The starting design was an 82-residue minibinder set against a HicB-like antitoxin domain-containing protein from Bacteroidales.

Target sequence: MGTISIIIERADDGTYGAYAENVPGIYGMGRTAAEVKQSIRDAIDTVKESLDTPPPAVLLGDYELAFHYATAEIYS

Starting design: GHVRYDVTRPVTPEILDEILEELERFIEEVVRASGSAPVTIVFDLPVSDEITDEDLDRIMRSLMRWFRRGPKLSLVAVIRRQ

Modelled complex:
Amino acid sequence: MGTISIIIERADDGTYGAYAENVPGIYGMGRTAAEVKQSIRDAIDTVKESLDTPPPAVLLGDYELAFHYATAEIYS
Amino acid sequence: GHVRYDVTRPVTPEILDEILEELERFIEEVVRASGSAPVTIVFDLPVSDEITDEDLDRIMRSLMRWFRRGPKLSLVAVIRRQ
């Protein structure tokens, strides 16, 4: 069982950004913590639904999402 | 509703400015077509291995700027290296 580590960052304007630290190319955005977590789940679904590119190996088996909040600069 | 933006060619540094303009036009059209209704746009972007972390930052900053302007707009982004 693998773990996908998601870093959630809150911007000064109260919006949230997120990215998967150990799975490149997965990003999320939200106006609440719940919304950004859903955005990440939607991005993972998008990767898994791709017809052109096989998903990263961690997504093929059982995995769990671990959400971590950080106090870092958010994209502006 | 969900609207998907797919790029048929990998994003490279040479076309990055053009792609950013195309993303902007796509977002504007979707927002205009949706009126006041909530909309989610999914960006699934293949990028060449020539795209740097700074180039990725430019892409993500552009998407976040649009996200902040439209409270009914949600964006999902997937970046795929070639």

The binder's third strand paired with the target's backbone at Gly25 and Tyr27, and laid Val76 and Val78 against the target helix carrying Ala43 and Thr46. The binder's second helix covered target Tyr27 and Met29, while the loop after it hydrogen-bonded to target Arg31. All structures and binding outcomes here were computed predictions, not laboratory measurements.

## Variant 1: V76S

V76S, in the third strand, was predicted to bind far better than the start and became the running best. Valine had rested on target Asp42 and Ala43, whereas serine hydrogen-bonded to the backbone of target Ser39. Binder Leu75 also gained a backbone bond with target Met29, and binder Arg4 reached target Thr46 and Glu49. A small polar side chain may have let the strand settle closer.

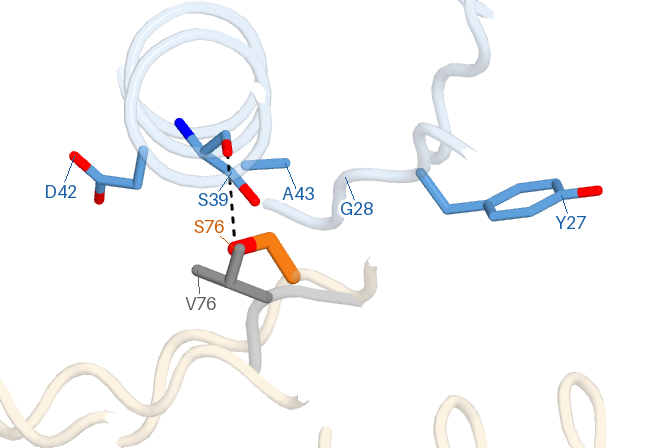
V76S, with the old side chain gray, the new one orange, and target residues including Ser39, Asp42 and Ala43 blue. These views use one predicted model apiece and draw its polar contacts as dashes; some don't hold up in repeat predictions, and the text doesn't count them.

## Variant 2: W66Q

W66Q, in the second helix, was expected to make little difference and was not kept. Neither side chain held a steady contact with the target. Contacts shifted elsewhere, including the loss of salt bridges to target Glu49 and Asp13, with no evident net cost.

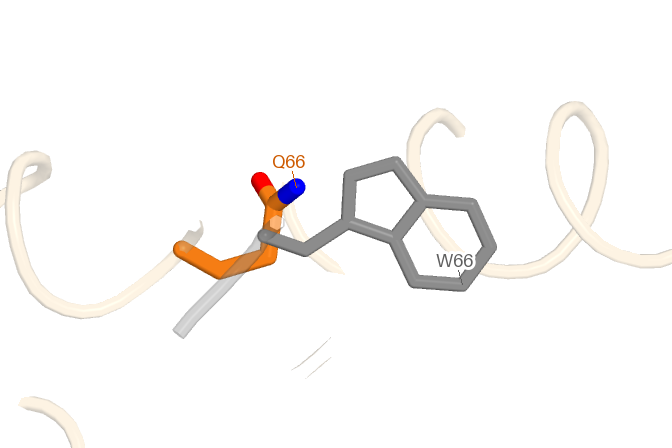
W66Q, with no target residue near enough to draw.

## Variant 3: I79T

The third-strand mutation I79T left predicted binding about the same, so Ile79 stayed. Threonine gave up the packing against target Tyr27 but preserved the backbone hydrogen bond with target Gly25. Both residues are beta-branched and suit a strand, which may have mattered more here than hydrophobicity.

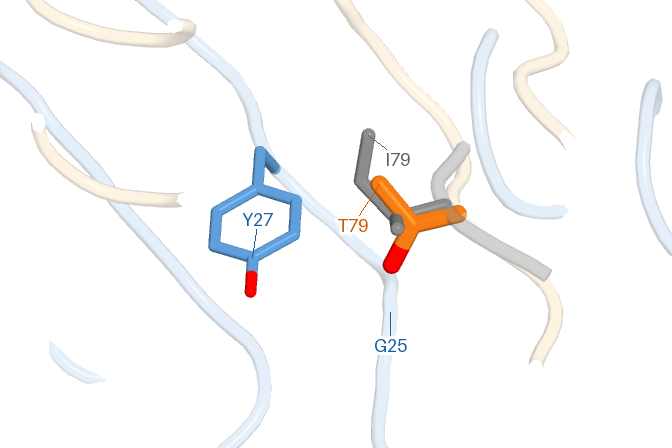
I79T beside target Gly25 and Tyr27.

## Variant 4: S76L

S76L was predicted to impair binding severely, and serine was retained. Leucine lost the hydrogen bond to target Ser39 and leaned on target Asp42 and Ala43, as valine had. The contacts that binder Arg4 and Leu75 had gained with serine disappeared too, suggesting that a larger hydrophobic residue here disturbed the fit of the surrounding sheet.

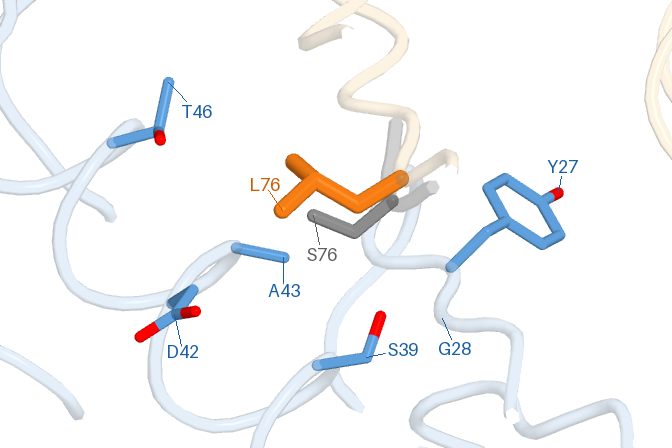
S76L among target residues including Ser39, Asp42, Ala43 and Thr46.

## Variant 5: D6K

D6K, in the first strand, was expected to help and joined V76S in the running best. Aspartate had made no lasting contact, while lysine formed a salt bridge with target Asp52. Its length and positive charge probably suited that acidic loop residue. Binder Arg4 also gained a hydrogen bond to target Thr46.

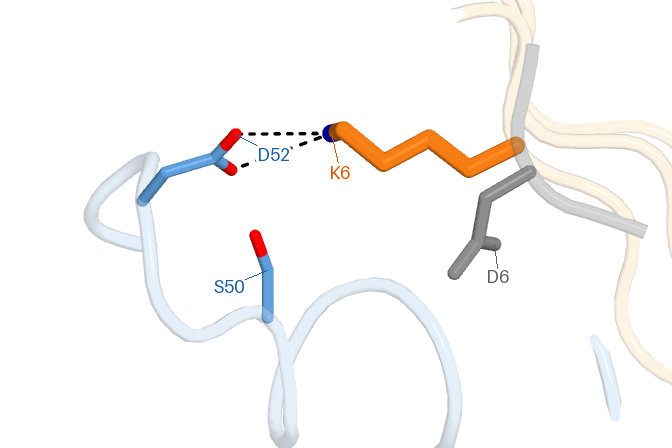
D6K near target Ser50 and Asp52.

## Variant 6: M60A

With M60A in the second helix, the design was predicted to bind worse, and the mutation was dropped. Methionine had lain against target Tyr27 and Tyr75, and alanine held on to neither. A long, flexible hydrophobic side chain seemed necessary to span the distance to these rings.

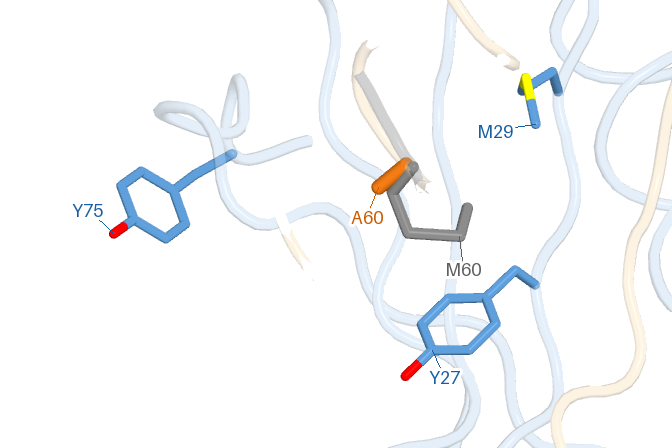
M60A with target Tyr27, Met29 and Tyr75.

## Variant 7: M64E

M64E, one helical turn along, was expected neither to help nor to hurt, and was set aside. Glutamate touched target Met29 just as methionine had. Its methylene groups may have supplied enough nonpolar surface for the charge to be tolerated.

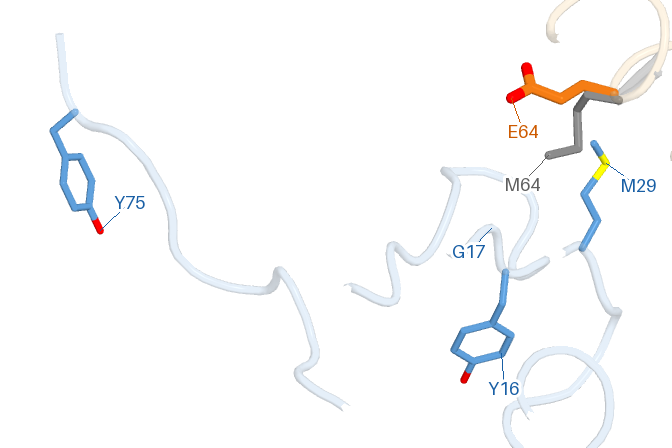
M64E with target Tyr16, Gly17, Met29 and Tyr75.

## Variant 8: L63A

L63A, also in the second helix, was predicted to bind about as well as the running best, which stayed unchanged. Even alanine remained in contact with target Met29, so leucine's extra bulk apparently contributed little.

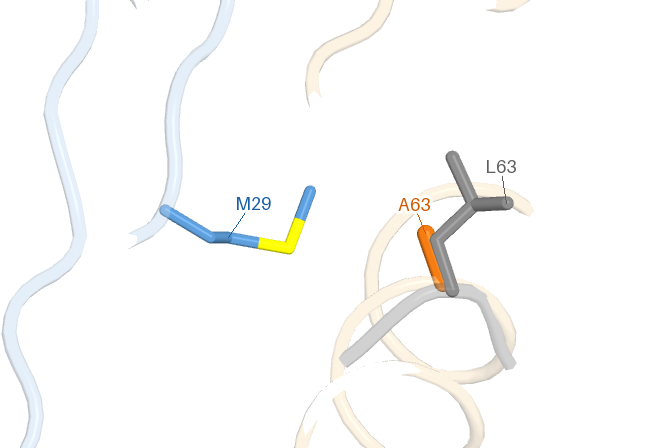
L63A next to target Met29.

## Variant 9: L73Y

L73Y, early in the third strand, was expected to hurt and was not adopted. The backbone of Leu73 had hydrogen-bonded to target Arg31, which tyrosine only grazed. Binder Pro71 picked up a bond to that arginine, but binder Leu75 lost its bond to target Ser39. The larger ring may have displaced this end of the strand.

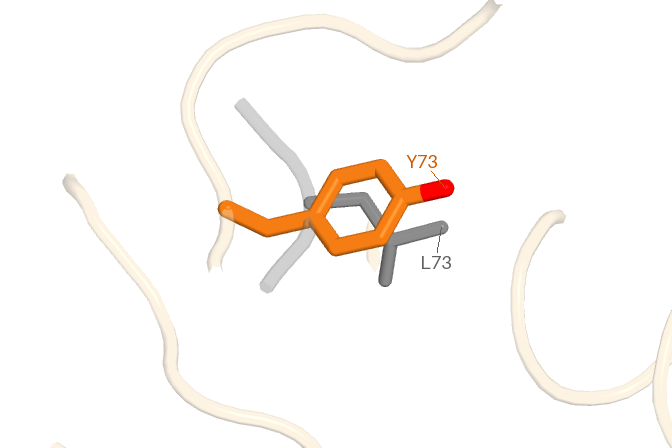
L73Y, with no target residue within drawing range.

## Variant 10: V78T

The third-strand variant V78T was predicted to bind far worse and was discarded. Valine had nestled among target Ala43, Thr46 and Val47. With threonine the binder could not be placed reliably, so its contacts were unknown. Because the two residues have nearly the same shape, the likely cost was putting a hydroxyl into a largely nonpolar site.

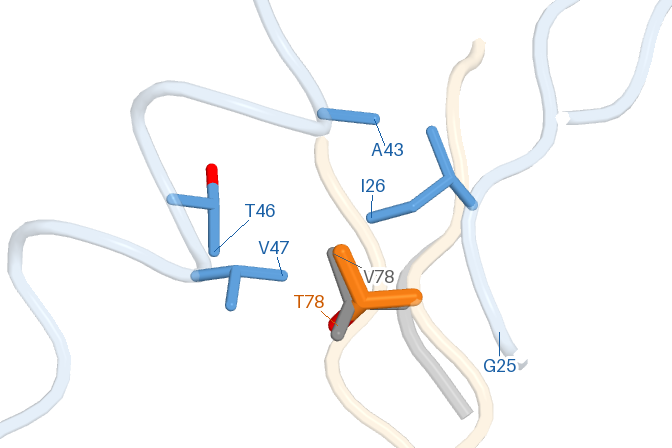
V78T amid target Gly25, Ile26, Ala43, Thr46 and Val47.

## Variant 11: P71N

P71N, in the loop before the third strand, had no appreciable effect on predicted binding, and proline remained. Both residues merely brushed target Arg31, which suggested that neither a rigid ring nor a polar amide offered much advantage.

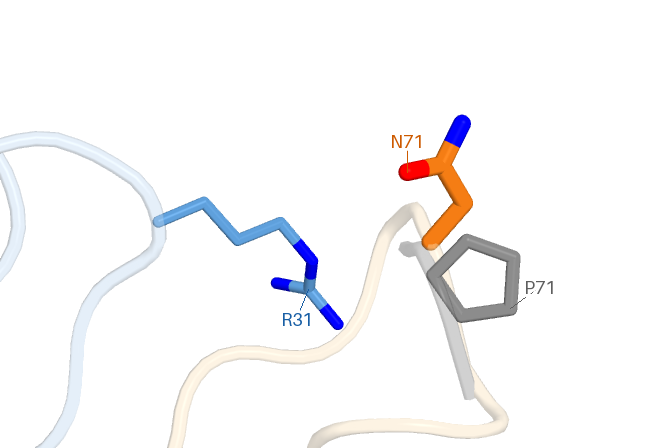
P71N near target Arg31.

## Variant 12: L73K and R80L

Together, L73K and R80L, at opposite ends of the third strand, were predicted to impair binding greatly, and neither was kept. Lys73 lost the backbone bond to target Arg31, perhaps because like charges repel. Leu80 settled against target Gly25 and Val47, whereas arginine had made only glancing contacts in the running best. Binder Arg4 and Val42 also lost packing against the target helix. The damage could not be assigned to either mutation alone.

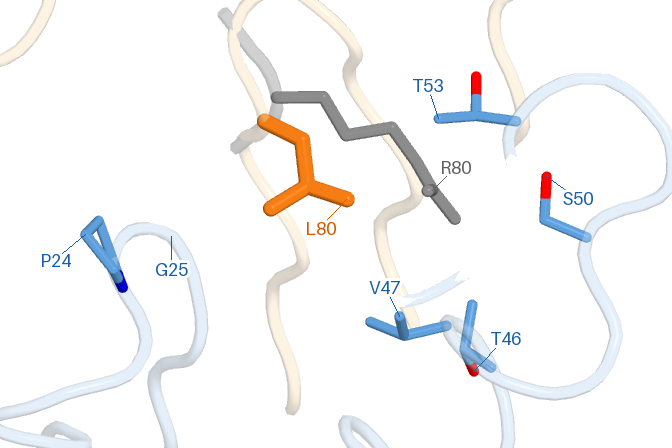
R80L with target residues including Gly25, Val47, Ser50 and Thr53.

## Variant 13: R4F

R4F, in the first strand, was predicted to bind worse, so arginine stayed. Arg4 had packed against and hydrogen-bonded to target Thr46 while forming a salt bridge with target Glu49. Phenylalanine scarcely reached the threonine, and its inability to make either polar interaction probably explained the decline.

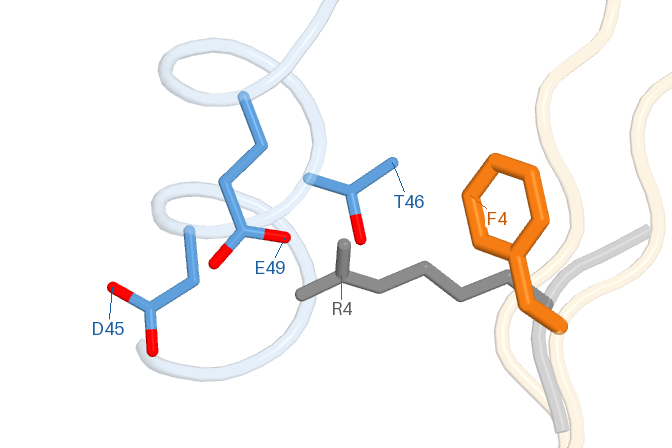
R4F beside target Asp45, Thr46 and Glu49.

## Variant 14: G70S and A77L

The pairing of G70S in the loop with A77L in the third strand was predicted to improve binding, and both entered the running best. Leu77 kept alanine's backbone bond with target Tyr27 and added packing against that residue. Ser70 kept glycine's backbone bond to target Arg31, and binder Pro71 gained one, although some contacts with target Met29 were lost. The added hydrophobic contact was a plausible cause, but neither mutation was tested alone.

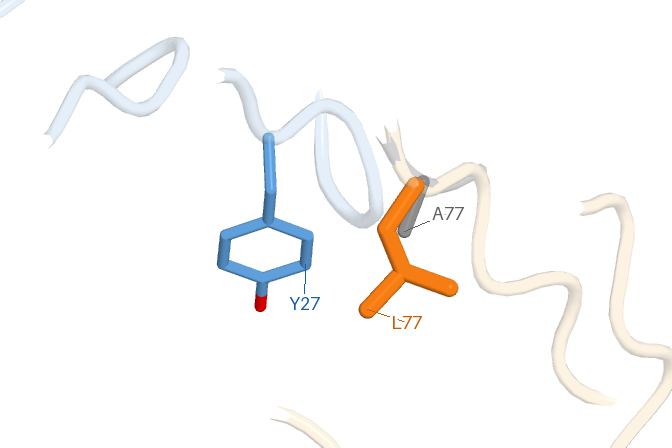
A77L next to target Tyr27.

## Variant 15: L63I and F67I

L63I and F67I, combined in the second helix, were expected to hurt badly and were rejected. Phe67 had spread across target Thr15, Met29, Gly30 and Arg31, while Ile67 no longer reached the threonine or the glycine. Ile63 made firmer contact with target Met29 than leucine had. Losing the broad aromatic surface may have outweighed that gain, though the two effects were not separated.

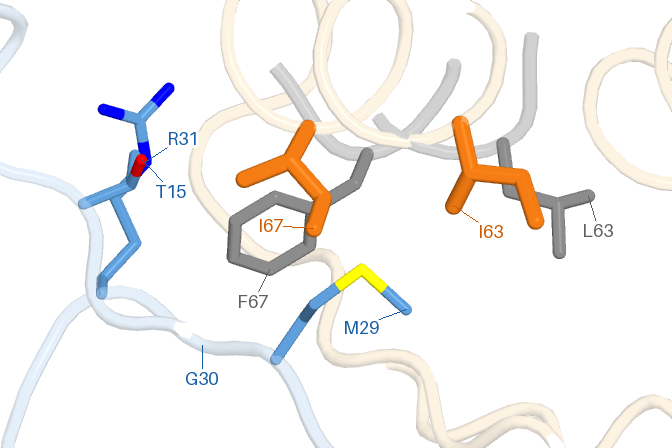
F67I and L63I with target Thr15, Met29, Gly30 and Arg31.

## Variant 16: S70E

Predicted binding was essentially unchanged by the loop mutation S70E, and Ser70 was carried on. The hydrogen bond to target Arg31 came from the binder's backbone and persisted with glycine, serine and glutamate alike. The added negative charge formed no salt bridge with that arginine.

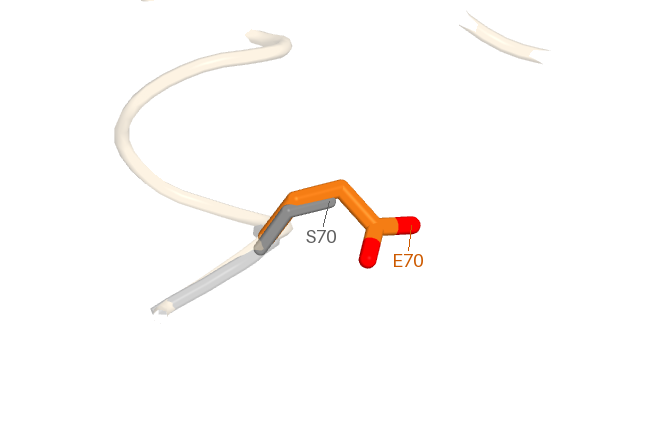
S70E, with no target residue close enough to be shown.

## Variant 17: F67Q and S76I

A variant carrying F67Q in the second helix and S76I in the third strand was predicted to bind much worse, leaving the running best as it was. No dependable placement emerged, so contacts could not explain the result. Glutamine removed the ring that had covered the patch around target Met29, and isoleucine removed the hydroxyl beside target Ser39. Either could have contributed, and S76L had already pointed against hydrophobic bulk at binder position 76.

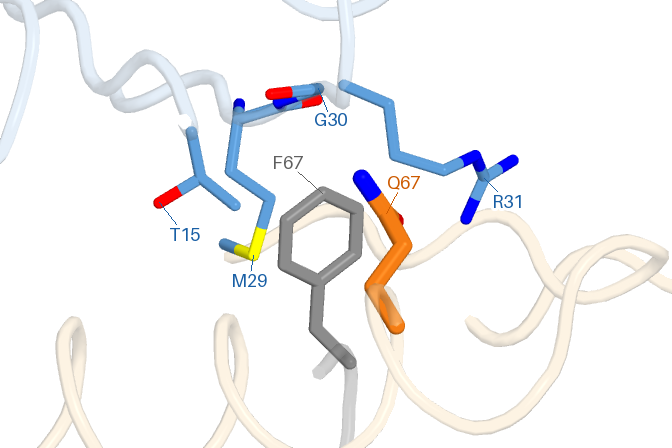
F67Q with target Thr15, Met29, Gly30 and Arg31.

## Variant 18: I79V

I79V was expected to be neutral and was not taken forward. Valine retained the backbone bond with target Gly25 and the contact with target Tyr27, losing only the packing against the glycine. As with threonine, the strand pairing seemed to matter more than the exact side chain.

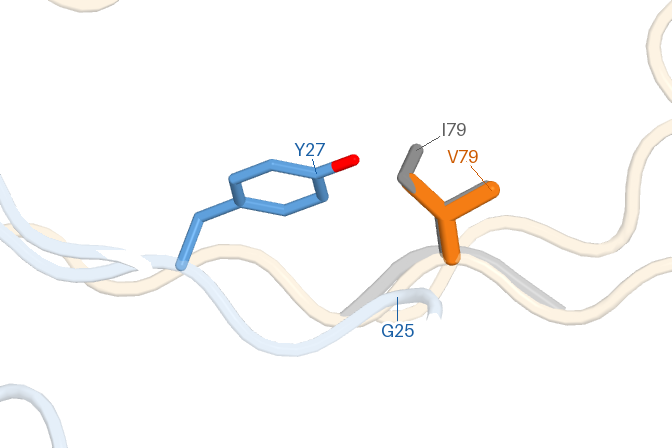
I79V beside target Gly25 and Tyr27.

## The overall best design

The best design was variant 14, which carried D6K, G70S, V76S and A77L. It was predicted to bind far better than the start, with a confidently modelled interface.

Final design: GHVRYKVTRPVTPEILDEILEELERFIEEVVRASGSAPVTIVFDLPVSDEITDEDLDRIMRSLMRWFRRSPKLSLSLVIRRQ

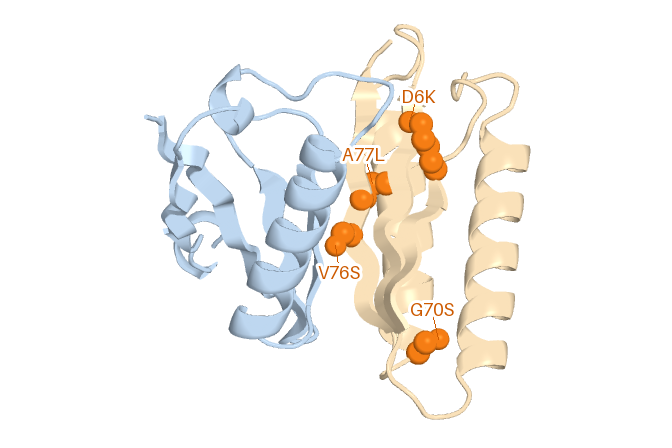
The whole final complex, with the target pale blue, the binder pale orange, and side chains that differ from the start as orange spheres.

## What this target wants from a binder

The predictions favored a binder strand paired with the target's backbone at Gly25 and Tyr27, presenting two quite different side chains to the target helix. Binder position 76 did best with a small, polar serine bonded to target Ser39, and far worse with valine or leucine. Position 78 called for nonpolar valine against target Ala43, Thr46 and Val47, where even threonine was very costly.

In the binder's second helix, the predictions favored a long hydrophobic Met60 reaching target Tyr27. They also supported an aromatic Phe67 over target Thr15 and Met29 to Arg31, and the strand's Leu77 against target Tyr27, although both conclusions rested on paired mutations. On the first strand they preferred positive charges, with binder Arg4 meeting target Glu49 and binder Lys6 meeting target Asp52.

Binder positions 63, 64, 66, 70, 71 and 79 tolerated the single substitutions tried. The changes to avoid, by these predictions, were hydrophobic bulk at 76, polarity at 78, a short side chain at 60, an aromatic ring at 4 or 73, and the combination of L73K with R80L. Replacing Phe67 also looked risky, since both variants that did so were predicted to bind far worse.